Researcher: The target is phosphoribosylglycinamide formyltransferase 1, from an unclassified Pelagibacteraceae bacterium, and the binder is a nanobody, numbered sequentially along its chain.

Target: MKLIKKKNVTFLLSGGGSNLHRILKKNLTSKKFNTISIISNNQLSKQIKELIKSNELEIKIYEKVSNLKPKLMGDCDLVFSVGYLKKINSEIIESYEIINLHPSLLPKYKGLMTHKRMLINKEAKYGYSIHKVTKYLDDGKILSQNKKDISTINEARLSSNHKRLEHQRVYRDLVNLLN

Starting binder: DVQLVESGGGLVQAGGSLRVSCAASGRTSSINSMGWFRQAPGKEREFVAAISRLLGTTYYADSVKGRFTISRDSAKNTVYLQMNSLKPEDTAVYYCAARGKPGFKLAREEGGLDYWGQGTQVTVSS

Structure prediction before any mutation:
Amino acid sequence: MKLIKKKNVTFLLSGGGSNLHRILKKNLTSKKFNTISIISNNQLSKQIKELIKSNELEIKIYEKVSNLKPKLMGDCDLVFSVGYLKKINSEIIESYEIINLHPSLLPKYKGLMTHKRMLINKEAKYGYSIHKVTKYLDDGKILSQNKKDISTINEARLSSNHKRLEHQRVYRDLVNLLN
Amino acid sequence: DVQLVESGGGLVQAGGSLRVSCAASGRTSSINSMGWFRQAPGKEREFVAAISRLLGTTYYADSVKGRFTISRDSAKNTVYLQMNSLKPEDTAVYYCAARGKPGFKLAREEGGLDYWGQGTQVTVSS
């Protein structure tokens, strides 16, 4: 029997949270970590709320948060920014270990409109990076990357294929970073 | 339940280098960060450097940045402080410390640390 102390994770997001939903769903089965808080500057999707409710998960949910504060993070070991579109302030960065999911193979394509820029530049591969968050945008140490060949010139299809890659792999990357 | 054992202190000439080590044993999987504090005679204990367990994130006091490097050997549960370009004002007892509580809030403050070593004397002669 393995007696491993699970790590505590807090998630940040802005949008519908398809990556977070997939992460939570996979963790229901594998049970590799505890989710302490979910913090969004918008309203969380019905899909995520229903997953939490139907599985009776003890997760603190904070919606429409305009300013991140330490008390919202809980006693977490790691903060994972997954689709959080606001800059994280220095107080939080200096208080917590924070990683971010970015939809490019960093250091290429920092910032926004990543897939549009990649198609204009005729890149051969797409992928994501998980990296440390610092006060400089998308500039922290790269912790994990996954990539695939670009097979389309359509931005919407590229974005959909990219999202599928994230759904397939990001949970394993998170678990590996937590040990 | 966690023990910290320091080594490597001693006497060195100004401008020289010294490396101190801190080996952790016991329930080391509960450690979230390790680091170094120092206390000179007549002064309060001050933060020197820290490194996190999960991400290897490093932090330094301004007084040592660029001269000191903290590193970790995860396989040996050991943290090192490489001290270069030493000055007489670096003379102090250097304490290894570790944070075992969930979260990474106070890694640079004495009150947030759960485990302490015995200290090792570093003396920098002019």

Where is the site?

Modeller: It centres on the target's loop residues D75, D77 and E97, with neighbouring helices and strands. Binder CDR2 lies against E97, while CDR3 reaches D75. All structures and binding effects here are computed, not measured.

Researcher: Could K101R, in CDR3, give the binder a tighter hold?

Modeller: No, the predicted hold stays similar. Neither lysine nor arginine touches the target consistently, so the starting design remains the baseline.

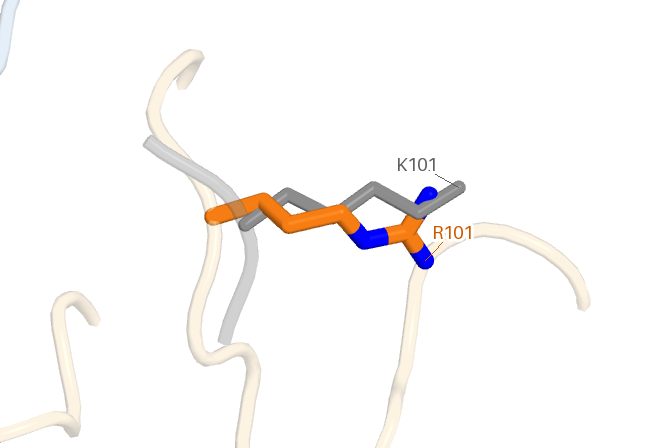
K101R, with no target residue near enough to draw; close-ups show old side chains gray, new ones orange and target residues blue. Here and below, any dashes link polar atoms that lie close in one sampled model; the description keeps to bonds found in a majority of the models.

Researcher: Is binding worse or better with S52M+F104G?

Modeller: Predicted to be better, making this the baseline. In CDR2, M52 loses serine's hydrogen bond to target E97 but still packs there, and the backbones of binder L54, G56 and T57 gain bonds to E97. In CDR3, glycine replaces a phenylalanine that only grazed the target, and bonds backbone to backbone with target S95. Both loops may settle closer, but neither mutation can be credited alone.

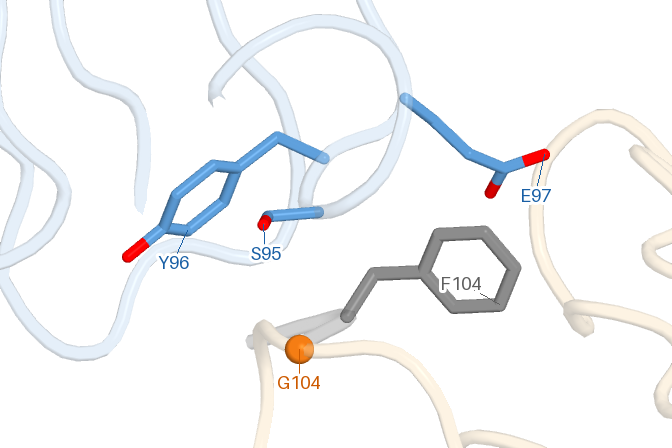
F104G beside target S95, Y96 and E97.

Researcher: Does R108K, in CDR3, favour or disfavour binding?

Modeller: Neither, in the prediction, and the baseline stays. Arginine's salt bridge with target E94 disappears and lysine finds no lasting partner, suggesting that this bridge contributes little.

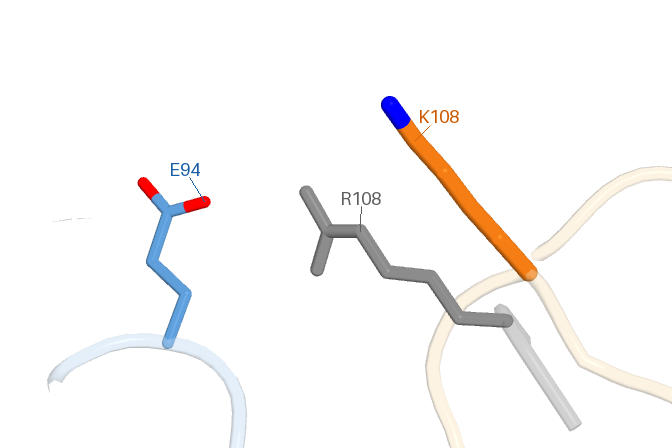
R108K beside target E94.

Researcher: Tell me if G56A compromises binding.

Modeller: No, predicted binding is intact, though no better, so glycine stays. Alanine keeps the backbone hydrogen bond to target E97, which needs no particular side chain. Binder L55 loses its packing on target K132 at no evident cost.

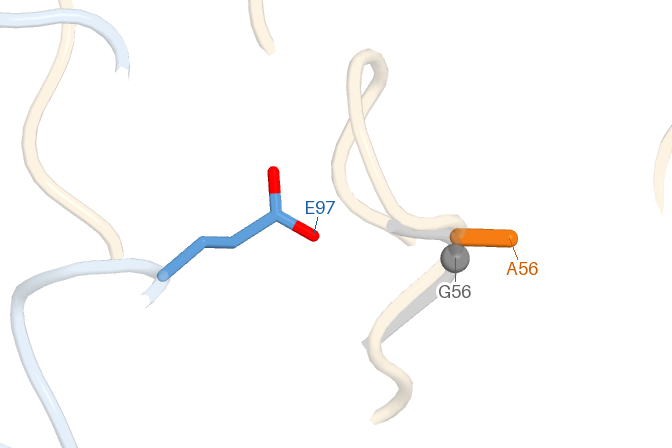
G56A beside target E97.

Researcher: What consequence does M52T+L54M have?

Modeller: Modelled binding is about unchanged, and the baseline stands. T52 hydrogen-bonds to target E97, but binder G56 and T57 lose their bonds to it. M54 keeps leucine's contact with target L178, leaves L78, and packs against K7, D77 and E97. Gains and losses may cancel.

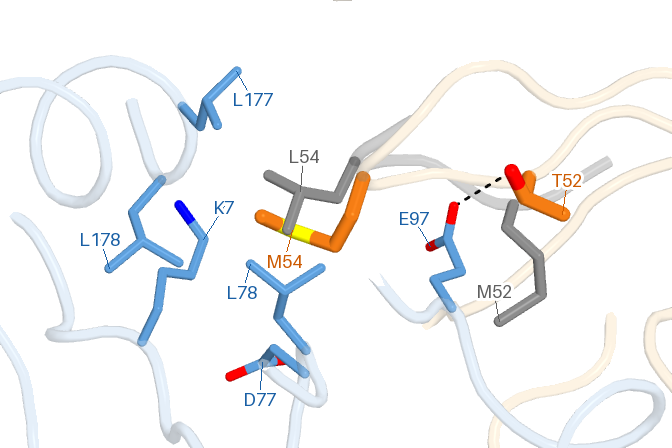
M52T+L54M among target K7, D77, L78, E97, L177 and L178.

Researcher: Would you tag T57W better, worse or a tie?

Modeller: Better, by prediction, and it becomes the baseline. Tryptophan gives up threonine's side-chain hydrogen bonds to target E97 and K132, but keeps the backbone bond to E97 and spreads over I98, I99 and K132. Covering this largely nonpolar strand surface probably outweighs the lost bonds. Binder R99 also gains a bond to the backbone of target S95, and binder K101 now rests on target D75.

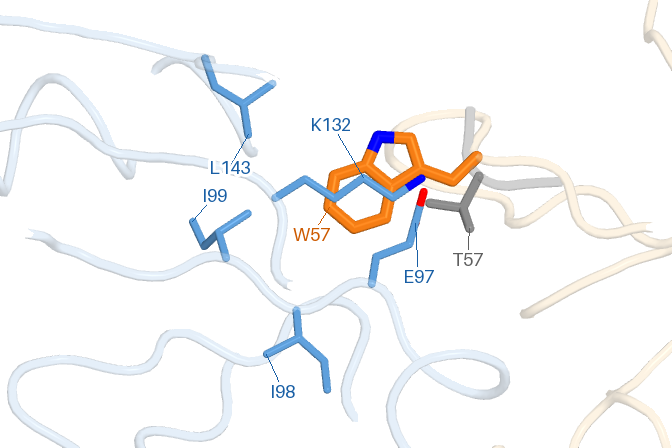
T57W among target E97, I98, I99, K132 and L143.

Researcher: Could G104K+E109S tighten the hold?

Modeller: No, the predicted hold is far looser, so both are dropped. G104's backbone bond, in this baseline to target P70, is lost, as are bonds from binder W57 to target E97 and binder R99 to target S95. S109 removes a like-charge approach to target E91, but neither new residue makes a stable contact. The loop may need glycine's flexibility, though the two effects cannot be separated.

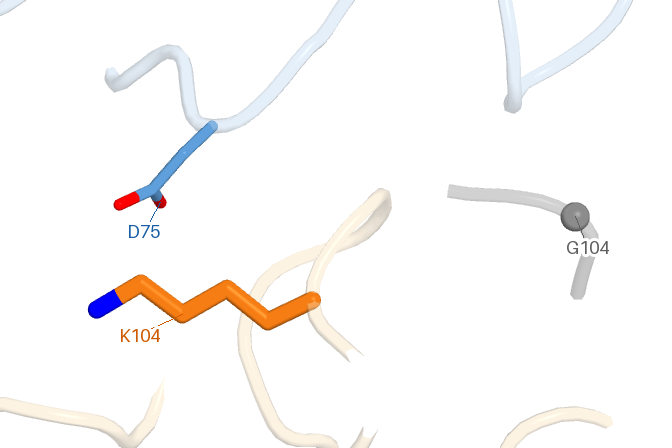
G104K near target D75, with the old binder laid onto the new pose.

Researcher: Is binding worse or better with L106E, in CDR3?

Modeller: Far worse in the prediction, so leucine stays. It packs on target P70 and E91, whereas the glutamate variant cannot be placed reliably. A negative charge probably suits neither the nonpolar proline nor the acidic neighbour.

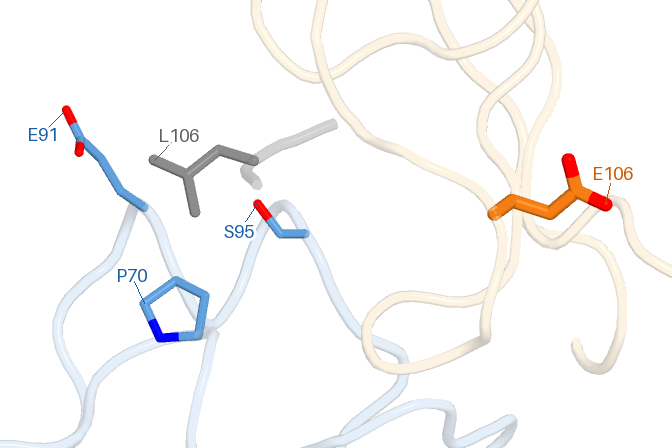
L106E laid onto the earlier pose, beside target P70, E91 and S95.

Researcher: Comment on whether K101Q favours or disfavours binding.

Modeller: It is predicted to disfavour binding and is not kept. Lysine lies against target D75, while neutral glutamine has no regular contact. Binder Y59 and R99 also lose bonds to the target's backbone. Positive charge may help hold CDR3 by this acidic loop.

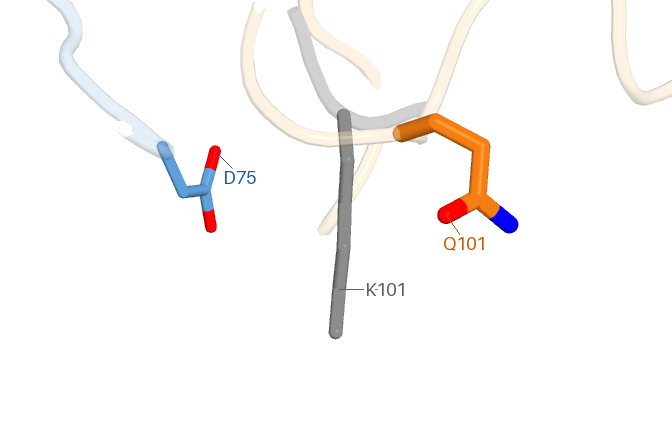
K101Q beside target D75.

Researcher: Does M52H+K105F compromise binding?

Modeller: Yes, predicted binding is severely compromised, and the baseline stays. M52 packs on target Y96 and E97, while K105, in CDR3, only brushes target P70 and Y96. The variant has no dependable pose, so its contacts cannot show which ring is responsible.

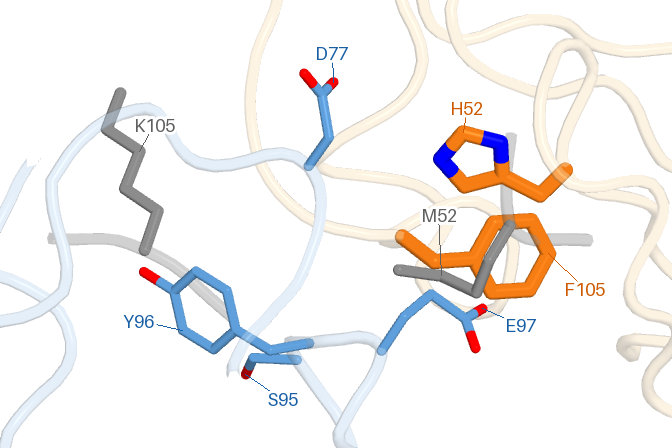
M52H+K105F with target D77, S95, Y96 and E97.

Researcher: What does L54I do to binding?

Modeller: Predicted binding becomes much weaker, so leucine stays. Isoleucine keeps the contacts with target K7, D77, E97 and L178 but loses L78, and binder R108 leaves target E94. Branching next to the backbone may fit poorly, though these small changes hardly explain so large a drop.

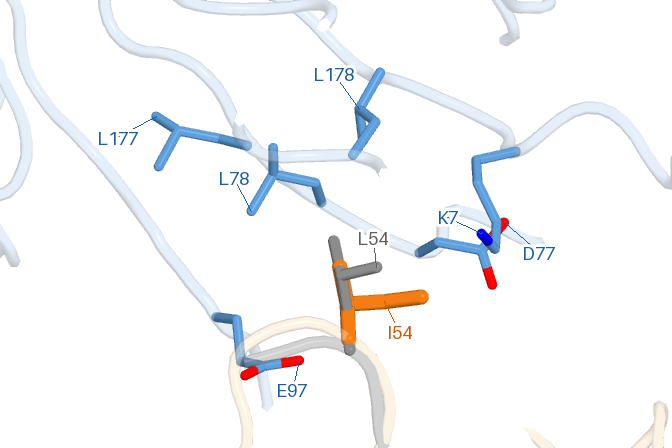
L54I among target K7, D77, L78, E97, L177 and L178.

Researcher: How would you tag K101R on the current baseline?

Modeller: Better, as modelled, and it is carried forward. Arginine keeps lysine's packing on target D75 and adds a salt bridge. The same mutation tied earlier, when this position had no stable contact, so its value seems to depend on CDR3 already lying near the aspartate.

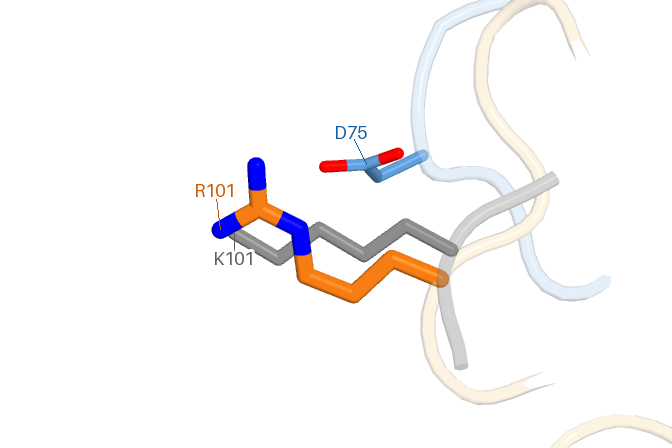
K101R beside target D75.

Researcher: With R101 present, could L106E give a tighter hold?

Modeller: No, a far looser hold is predicted again, and it is discarded. Leucine's packing on target P70, E91 and S95 vanishes, and binder W57 and Y59 lose hydrogen bonds. Binder R101 gains a salt bridge with target D77, which apparently cannot compensate.

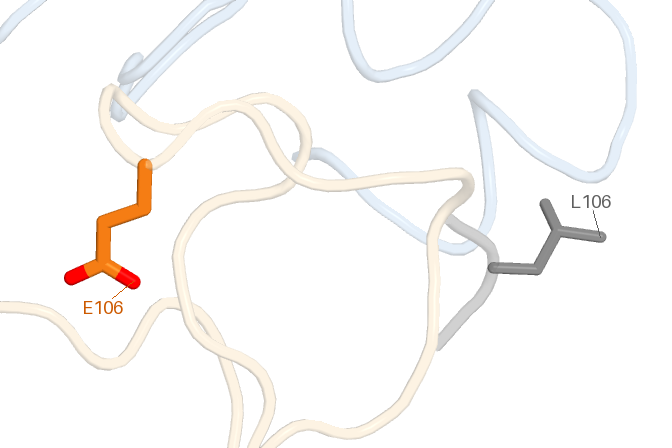
L106E with the old binder laid onto the new pose and no target residue near enough to draw.

Researcher: Is binding worse or better with K105L?

Modeller: Predicted to be far worse, so lysine stays. Its backbone bond to target Y96 goes, along with bonds from binder Y59, R99 and G103. A nonpolar residue may reshape the loop, which would also fit the result with F105, but the contacts don't show why lysine's side chain matters.

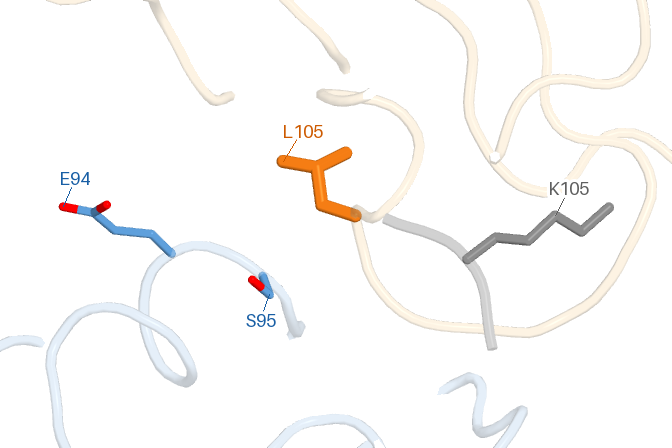
K105L near target E94 and S95, with the old binder laid onto the new pose.

Researcher: Does L54Q favour or disfavour binding?

Modeller: It strongly disfavours predicted binding and is dropped. Glutamine hydrogen-bonds to target K7 and the backbone of L177 and L178, but loses leucine's packing on L78, while binder R99, G103 and L106 lose contacts too. Polar bonds seem a poor substitute for a well-fitting nonpolar side chain here.

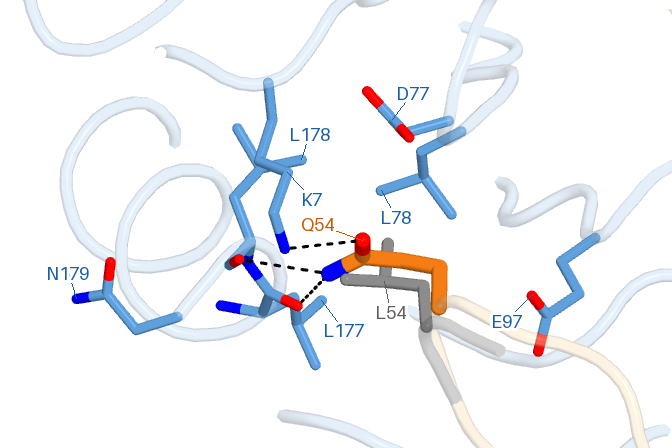
L54Q among target K7, D77, L78, E97, L177, L178 and N179.

Researcher: Tell me if A107I, in CDR3, compromises binding.

Modeller: It doesn't; predicted binding is far stronger, and this becomes the baseline. Isoleucine keeps alanine's backbone bond and packing with target S95 and extends onto E94. Binder R99 and G104 gain contacts with target Y96. The larger side chain probably fills space against the helix and steadies the loop.

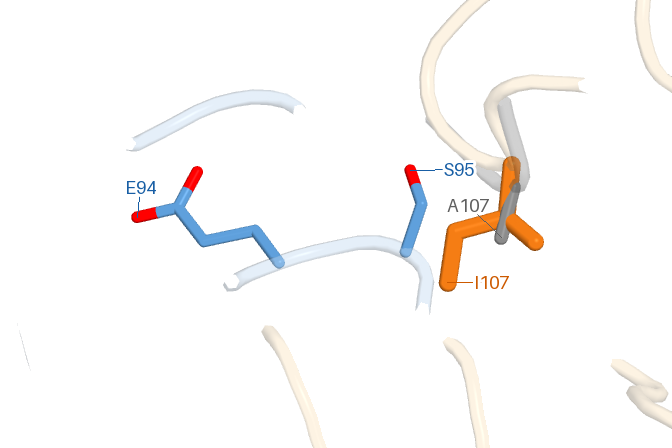
A107I beside target E94 and S95.

Researcher: What consequence does Y59I, in CDR2, have?

Modeller: Binding is predicted to weaken, so tyrosine stays. Isoleucine still packs on target E94, but lacks the hydroxyl that bonds to the backbone of target I93 and Y96. Packing alone seems insufficient here.

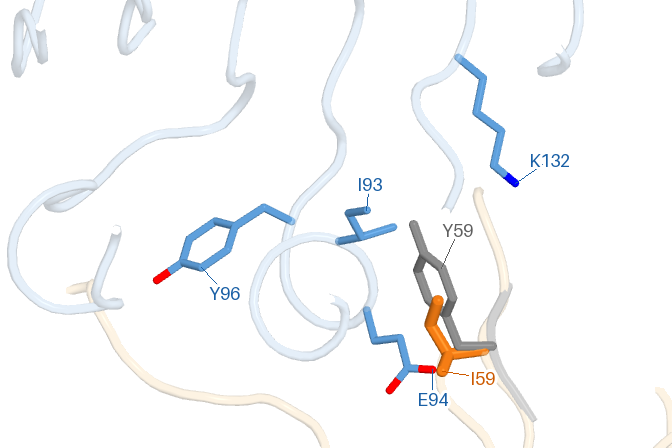
Y59I among target I93, E94, Y96 and K132.

Researcher: Is L106V better, worse or a tie?

Modeller: Far worse, by prediction, so it is not kept. Valine packs on target S95 and bonds to its backbone, but no longer reaches P70 or E91. Binder L54 and R99 lose hydrogen bonds too. Together with L106E, this suggests that both length and nonpolar character matter.

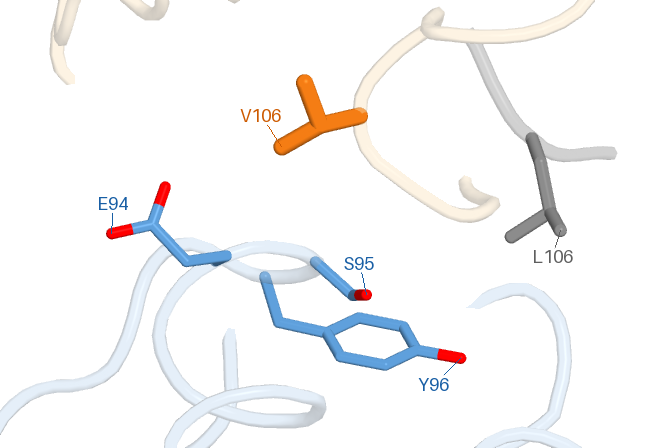
L106V near target E94, S95 and Y96, with the old binder laid onto the new pose.

Researcher: Which design is best overall?

Modeller: The one carrying S52M+T57W+K101R+F104G+A107I. It is predicted to bind far better than the start, with a confidently modelled interface.

Final binder: DVQLVESGGGLVQAGGSLRVSCAASGRTSSINSMGWFRQAPGKEREFVAAIMRLLGWTYYADSVKGRFTISRDSAKNTVYLQMNSLKPEDTAVYYCAARGRPGGKLIREEGGLDYWGQGTQVTVSS

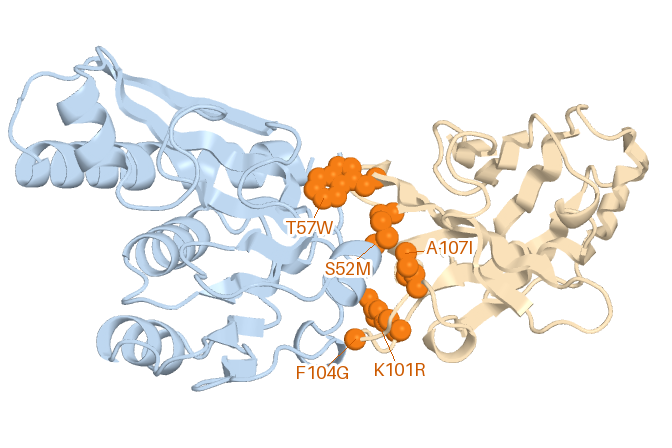
The final complex, with the target pale blue, the binder pale orange and side chains differing from the start as orange spheres.

Researcher: What does this target want from a binder?

Modeller: The predictions favour backbone hydrogen bonds from CDR2 to target E97 and from CDR3 to target D75, S95 and Y96, supported by well-fitting side chains. In CDR2, that means leucine at 54 against target L78 and L178, a large aromatic at 57 over target I98 and I99, and tyrosine's hydroxyl at 59. In CDR3, they favour leucine at 106, isoleucine at 107, lysine at 105 and arginine at 101 beside target D75, although the final model shows packing there without the salt bridge. M52 and G104 are supported only as a pair.

Alanine at binder position 56 and lysine at 108 appear tolerated. The predictions argue against isoleucine or glutamine at 54, losing the charge at 101, nonpolar residues at 105, and an acidic or shorter side chain at 106.